The binding site on the target, an ABM domain-containing protein, posed a mixed chemical problem. Its helices, strands and loops set arginines, which are charged and costly to strip of water, beside aliphatic and aromatic side chains. A nanobody had to accommodate both kinds of surface at once.

Target sequence: MNRKAIEMYVVRRWYKTKPGEARRVATLVHRQAQAYHEAGQRGEFRVSYNSYTLPGDQDVVCLEWTDKTLETPTREGHTLPSEALKLGGEVRKLIESQRIEFLELLTIEKFQE

Starting nanobody sequence: QVQLQESGGGLVQPGGSLTLSCAASGYTYRFFAMGWFRQAPGKENEGVAAIGRRSGSTTYADSVKGRFTISRDNAKDTVYLRMNSLKPEDTAIYYCASGYEFNLDDGEWEYWGQGTQVTVSS

Backbone model:
Amino acid sequence: MNRKAIEMYVVRRWYKTKPGEARRVATLVHRQAQAYHEAGQRGEFRVSYNSYTLPGDQDVVCLEWTDKTLETPTREGHTLPSEALKLGGEVRKLIESQRIEFLELLTIEKFQE
Amino acid sequence: QVQLQESGGGLVQPGGSLTLSCAASGYTYRFFAMGWFRQAPGKENEGVAAIGRRSGSTTYADSVKGRFTISRDNAKDTVYLRMNSLKPEDTAIYYCASGYEFNLDDGEWEYWGQGTQVTVSS
């Protein structure tokens, strides 16, 4: 049975922000992701943060999307949207570090007894 | 833990050459694009060159095109920046970076080295 391609992966980019900057960083990250999305270079995404209002790690932002493959959204040869070019530098000034994580979605074909 | 370590910086006369190296460890190196960025005193961080995980895919800032060459040795987990015809304007701290995205936007690169100084003095 042939099926349409389905989402296979969850990608999360985590930002550790400077103290007190989580909501500002989340706003900039959202604007950047939106510019990619409107240019057709990324699918649906969401941005979340914790800024001393919830248990857990503080001063954090998460950009998350799902993907059918692990090809880069700005595939080699693609032009970066002009609006996004400056936002990355602004984000970098307000964070201490970032990291990216990849998870595989568990589909029924991958179940293990 | 991801570690990127630059080397090869130094002082050189205008018109001279240097080759920077960046050794990567602590992660799946070949899964990521590699890049070089630079920051001169009082200036914004600037993308210089990037190389995709596939052989032959490179991009350069206009200011260095034709003078600089990025390459990678995936067996040694090392990326290089060969810099020829150096100008005083190339004076900066040069940073190696590793990222999932293949572009010259420094906010899209997850992992960074400590930097190596390149000084081109007349």

All structures were computed, and each reported effect rested on an assessment of the predicted interface rather than on a measurement. Residues were numbered sequentially along each chain, not by an antibody convention. Each variant was made from, and compared with, the running best, initially the starting design.

Checked in silico, E101D looked like a downgrade in binding. Glu101, in the binder's CDR3, had formed salt bridges with target Arg13 and Arg42. Aspartate keeps the charge but is a methylene shorter, which may have limited its reach. The variant could not be placed reliably on the target, so its contacts were unknown.

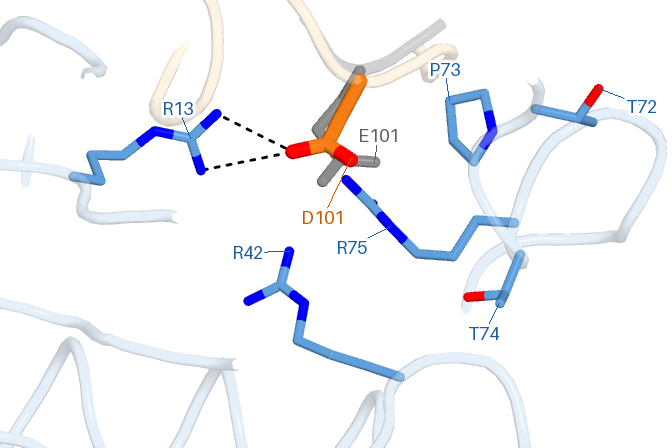
E101D near target Arg13, Arg42 and Arg75, with the old side chain gray, the new one orange and target residues blue. The close-ups each come from a single predicted structure, whose polar contacts are dashed; a bond that most other predictions lack is treated as absent in the text.

Compared with the running best, the binder carrying S55G showed essentially no change in predicted affinity. Neither serine nor glycine at this CDR2 position touched the target consistently. Binder Phe31 lost its packing against target Leu70 and Phe102, and binder Ser57 its hydrogen bond to target Glu76, apparently at little cost. The starting design was retained.

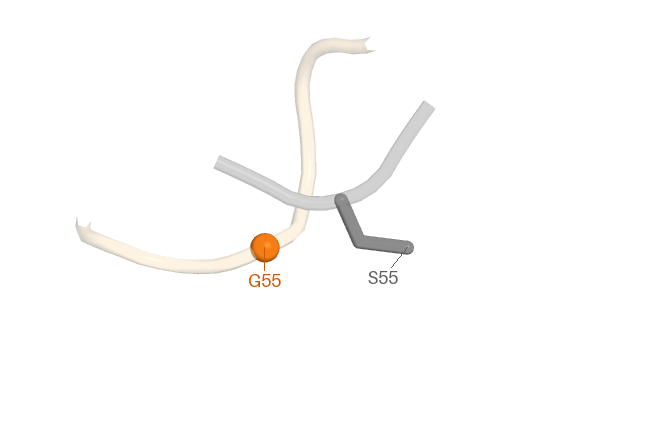
S55G, with no target residue close enough to be drawn.

The predicted effect of F32W/F102Y/D106E on affinity was strongly beneficial. In CDR3, Glu106 kept the aspartate's packing against target Arg92 and added a salt bridge to it and contact with target Gly89, plausibly through its longer reach. Binder Tyr102 only grazed target Thr74, whereas the phenylalanine had rested on target Glu76. In CDR1, Trp32 lost the phenylalanine's contacts with target Ile100 and Phe102, and the binder's Phe31 and Ser57 contacts also disappeared. The gain could not be assigned to any one mutation, and all three entered the running best.

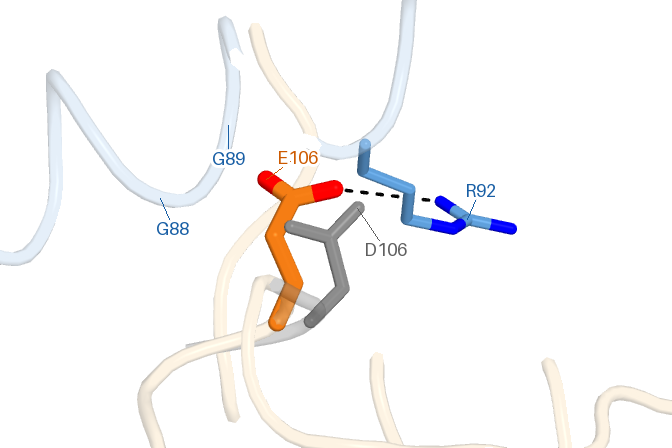
D106E beside target Gly88, Gly89 and Arg92.

Variant N103I gave a predicted gain in affinity. Binder Asn103 had merely brushed target Arg42, Thr74 and Leu80, while isoleucine settled against target Tyr36 and Leu80. A branched hydrocarbon probably suited this nonpolar patch better than an amide. Packing also appeared between binder Trp32, Thr59 and Tyr100 and target Ile100, Arg75 and Thr72, respectively. The mutation was carried forward.

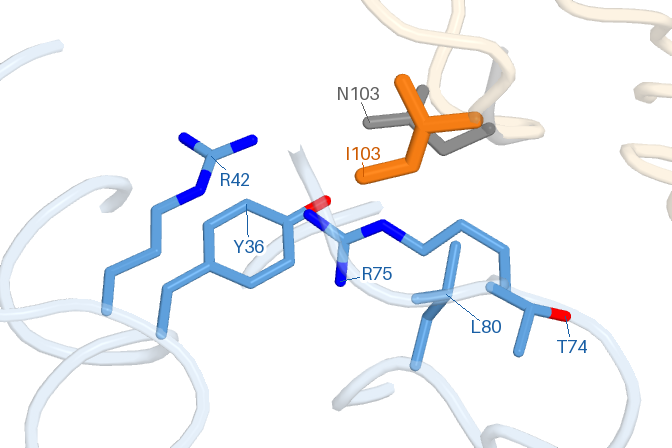
N103I among target Tyr36, Arg42, Arg75 and Leu80.

Under G107Y, predicted affinity fell sharply. Binder Gly107 had made a backbone hydrogen bond to Gln98 on a target strand. Tyrosine instead lay against target Arg92, and the nanobody shifted. Despite new CDR1 contacts, the salt bridge from framework Glu44 to target Lys93 was among the losses. The ring was probably too bulky for the earlier arrangement.

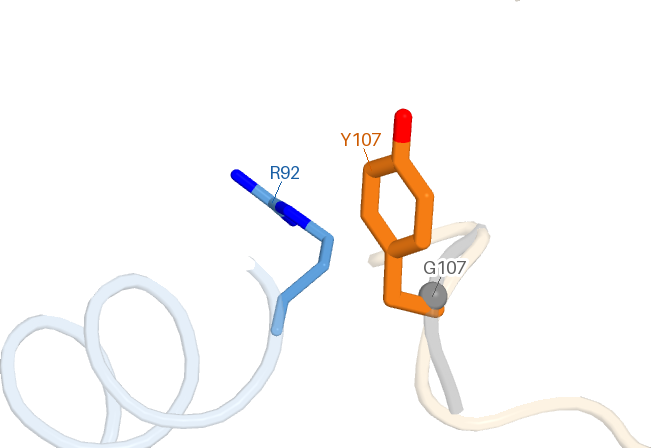
G107Y beside target Arg92, with the old binder superimposed on the new pose.

Checked in silico on the current background, E101D looked like an upgrade in binding. Binder Glu101 had by now been pairing with target Arg42 and Arg75. Aspartate kept the Arg75 salt bridge and the packing against target Thr72 but gave up Arg42. The contacts alone did not explain the gain, although the shorter acid may have fitted this target loop better. A mutation that had been unfavorable in the starting design thus joined the running best.

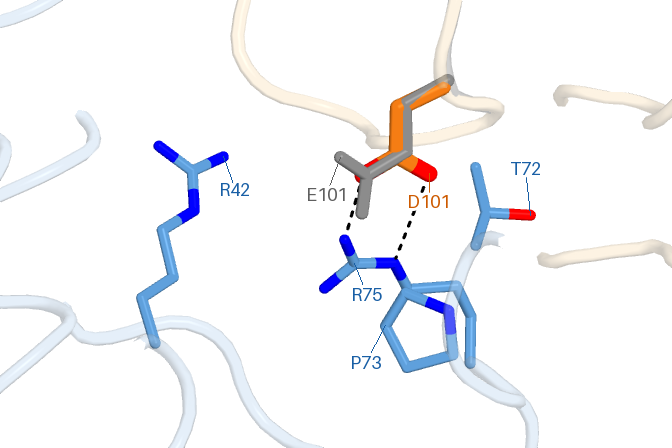
E101D beside target Arg42, Thr72, Pro73 and Arg75.

Compared with the running best, the binder carrying L104E showed a large loss of predicted affinity. Binder Leu104 had lain in light contact with target Leu80 and Leu85, and the variant yielded no dependable pose. A carboxylate may have been poorly tolerated beside these leucines, in an already acidic CDR3.

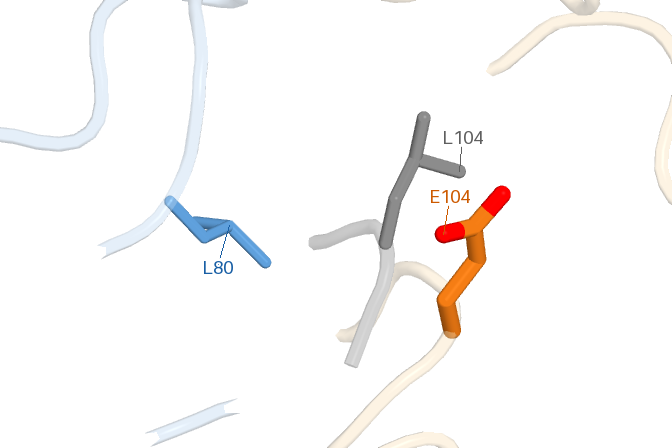
L104E beside target Leu80.

The predicted effect of Y29L on affinity was strongly detrimental. Neither residue at this CDR1 position made a persistent target contact. Binder Tyr100, however, exchanged its hydrogen bond to the target Leu70 backbone and its packing on Thr72 for contacts with target Trp65 and Asp67. Tyr29 may have supported the binding loops indirectly, but its own contacts offered no explanation.

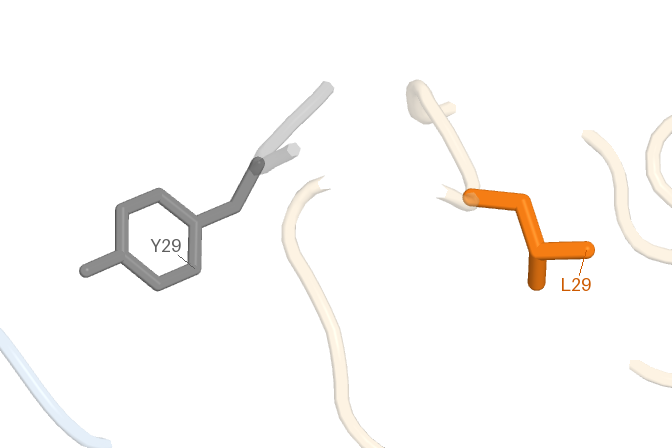
Y29L, with the old binder superimposed on the new pose and no target residue near enough to be drawn.

Variant Y29D/T59N/L104Y gave a large predicted loss of affinity. No reliable complex emerged. The mutations removed the binder's Tyr29 ring, replaced the CDR2 threonine that had rested on target Arg75, and put a larger side chain in place of the leucine near target Leu80 and Leu85. Their separate effects could not be resolved.

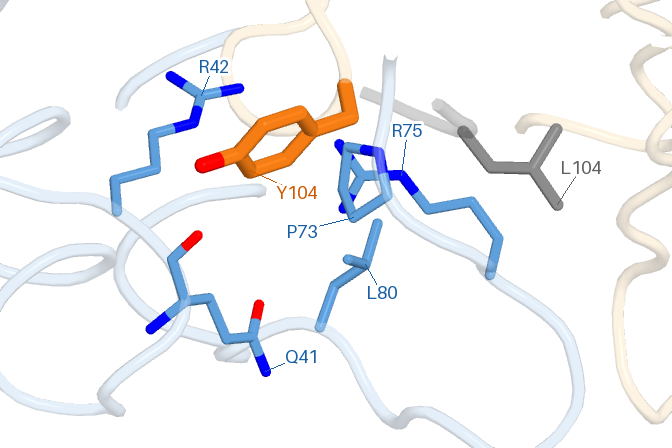
L104Y near target Arg42, Arg75 and Leu80, with the variant superimposed on the earlier pose.

Under Y102K, predicted affinity went down. In the running best, binder Tyr102 lay against target Thr72 and Arg75 and hydrogen-bonded to the backbone of Pro73 and Arg75. Lysine made no lasting contact, and binder Glu108 lost its salt bridge to target Arg13. A flexible cation was probably a poor substitute for a ring beside an arginine.

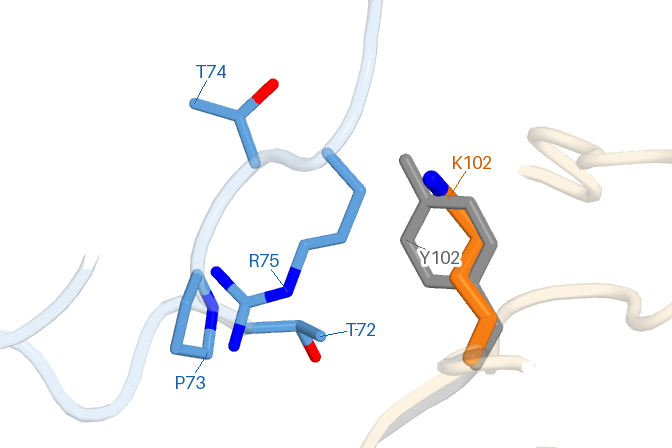
Y102K beside the target loop from Thr72 to Arg75.

Checked in silico, D101E/I103N/E106D looked like a major downgrade in binding. These reversions replaced binder Asp101 and Glu106, which paired with target Arg75 and Arg92, and Ile103, which contacted target Tyr36, Arg75 and Leu80. The resulting pose was too uncertain to interpret. The loss agreed with the earlier gains at positions 101 and 103 but did not isolate the contribution of position 106.

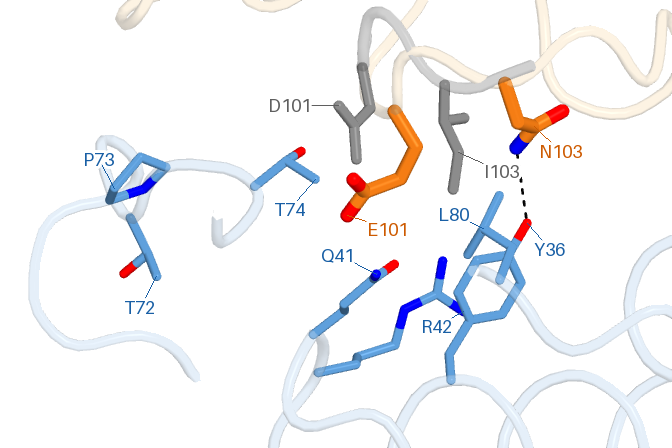
D101E and I103N near target Tyr36, Arg42, Thr72 and Leu80.

Compared with the running best, the binder carrying Y29F/Y102N/G107S showed a large loss of predicted affinity. Binder Asn102 still engaged target Thr72, Pro73 and Arg75. Ser107 kept the backbone bond to target Gln98 and added contacts with Gln32 and Gly88, while Phe29 stayed clear of the target. Elsewhere, binder Tyr100 lost its hold on target Leu70 and Thr72, and the Glu44 salt bridge broke. Added local contacts therefore did not ensure a better interface, and no single mutation could be blamed.

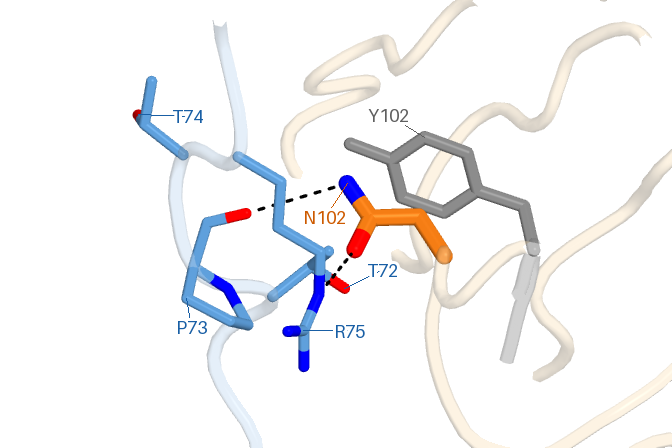
Y102N beside target Thr72, Pro73, Thr74 and Arg75.

The predicted effect of D101F on affinity was detrimental. The binder's new phenylalanine packed widely, against target Trp65, Glu71, Thr72, Pro73 and Ile100, but could not form the salt bridge to Arg75. Neighboring binder Tyr100 also lost its contacts with target Leu70 and Thr72. The added packing apparently compensated only in part.

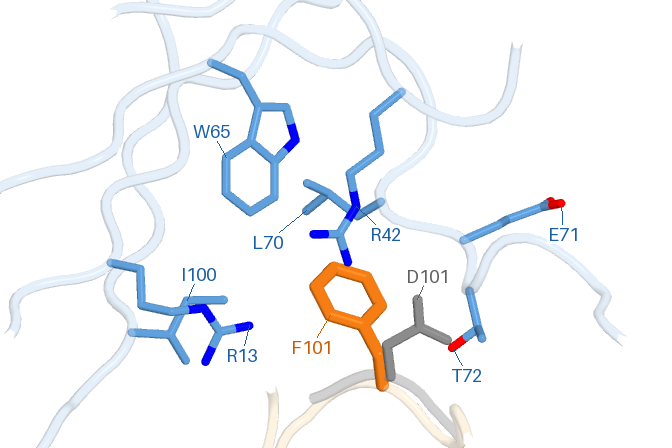
D101F among target Trp65, Leu70, Glu71, Thr72 and Ile100.

Variant E110D gave a large predicted loss of affinity. Glu110, in CDR3, had lain against target Arg99 and hydrogen-bonded to the backbone of target Ile100. Aspartate kept packing there and gained a salt bridge to target Arg13 and a hydrogen bond to Gln98, but lacked the backbone bond. Binder Thr59 and Glu106 also lost packing. The longer glutamate may have been needed to reach the strand's backbone.

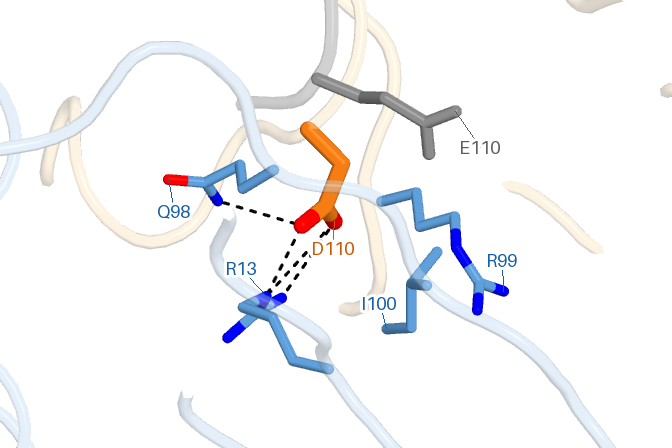
E110D beside target Arg13, Gln98, Arg99 and Ile100.

Under Y102F, predicted affinity declined. Without the hydroxyl, the binder's ring only skimmed target Thr72, Pro73 and Arg75, and the hydrogen bonds to that loop's backbone were gone. This variant isolated one of the three mutations adopted together earlier, and suggested that, in the current background, the hydroxyl helped seat the ring.

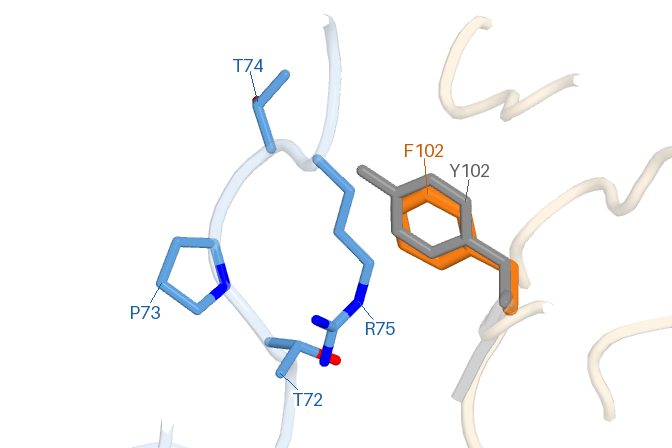
Y102F beside target Thr72, Pro73, Thr74 and Arg75.

Checked in silico, D101N looked like a major downgrade in binding. Asparagine, similar in size but neutral, touched target Thr72 and Pro73 and made no salt bridge to Arg75. Binder Tyr102 also lost its bond to the target Pro73 backbone. This pointed to a role for the charge, whose loss phenylalanine may have partly offset through broader packing.

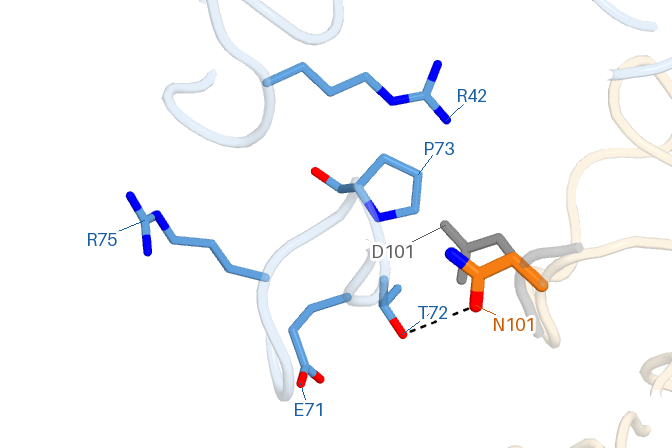
D101N near target Arg42, Thr72, Pro73 and Arg75.

Compared with the running best, the binder carrying D105Y showed a large loss of predicted affinity. Binder Asp105 had hydrogen-bonded to Gln32 and Tyr36 on a target helix and rested against target Leu85. No credible pose was found with tyrosine, which was probably too large to take over this compact polar arrangement.

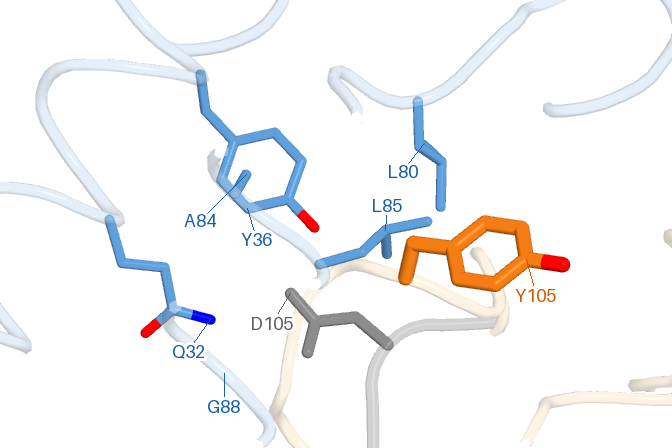
D105Y near target Gln32, Tyr36 and Leu85, with the variant superimposed on the earlier pose.

The predicted effect of T58P on affinity was strongly detrimental. Thr58, in CDR2, had only grazed target Glu76, and proline made no consistent contact. Adjacent binder Thr59 lost its packing on target Arg75, and binder Tyr100 and Tyr102 lost contacts with the same loop. Proline restricts the backbone and lacks an amide hydrogen, so it may have distorted this segment.

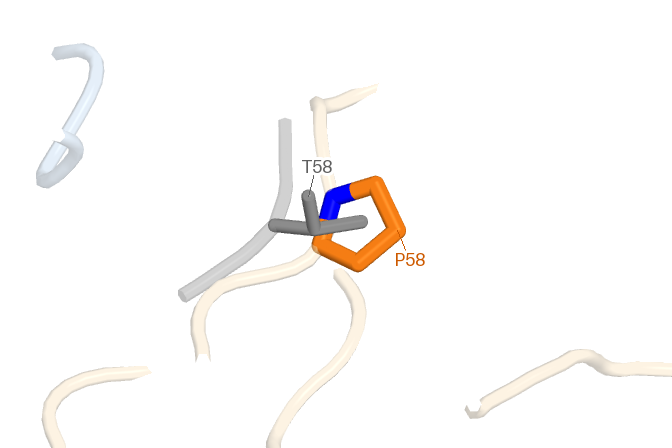
T58P, with no target residue close enough to be drawn.

The best design overall carried F32W/E101D/F102Y/N103I/D106E. Its interface was modelled with confidence, and its predicted affinity was far above that of the starting design.

Final nanobody sequence: QVQLQESGGGLVQPGGSLTLSCAASGYTYRFWAMGWFRQAPGKENEGVAAIGRRSGSTTYADSVKGRFTISRDNAKDTVYLRMNSLKPEDTAIYYCASGYDYILDEGEWEYWGQGTQVTVSS

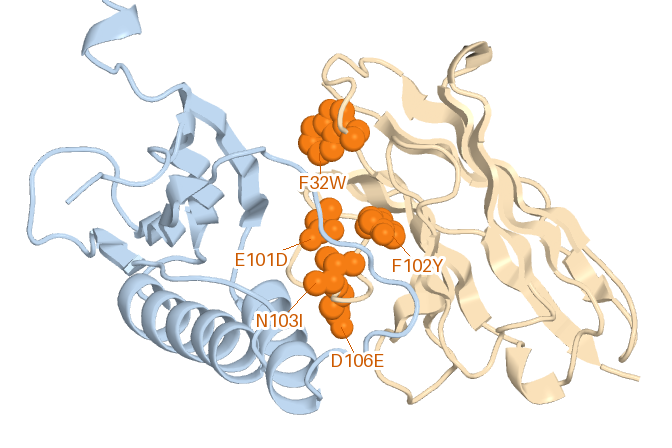
The final complex, with the target pale blue, the binder pale orange and side chains that differ from the start as orange spheres.

The predictions favored an interface carried mainly by an acidic CDR3, with side-chain length matched to each position. The preferred binder acids were a short Asp101 at target Arg75, once its neighbors had changed, a compact Asp105 at target Gln32 and Tyr36, and a longer Glu110 at the target Ile100 backbone. Binder Glu106 paired with target Arg92 and Glu108 with target Arg13 and Arg42, although neither was tested alone. Among these charges, the favored design placed binder Tyr100 against target Thr72, Ile100 and Phe102, a hydroxyl-bearing Tyr102 on the target's Thr72 to Arg75 loop, and a hydrophobic Ile103 against target Tyr36 and Leu80. Binder Glu44, Thr59 and Trp112 supplied contacts outside CDR3.

The predictions also favored retaining binder Tyr29, Leu104 and Gly107, even though none offered much side-chain contact. They argued against neutralizing position 101, lysine at 102, an acid at 104, bulky rings at 105 or 107, shortening 110, and proline at 58.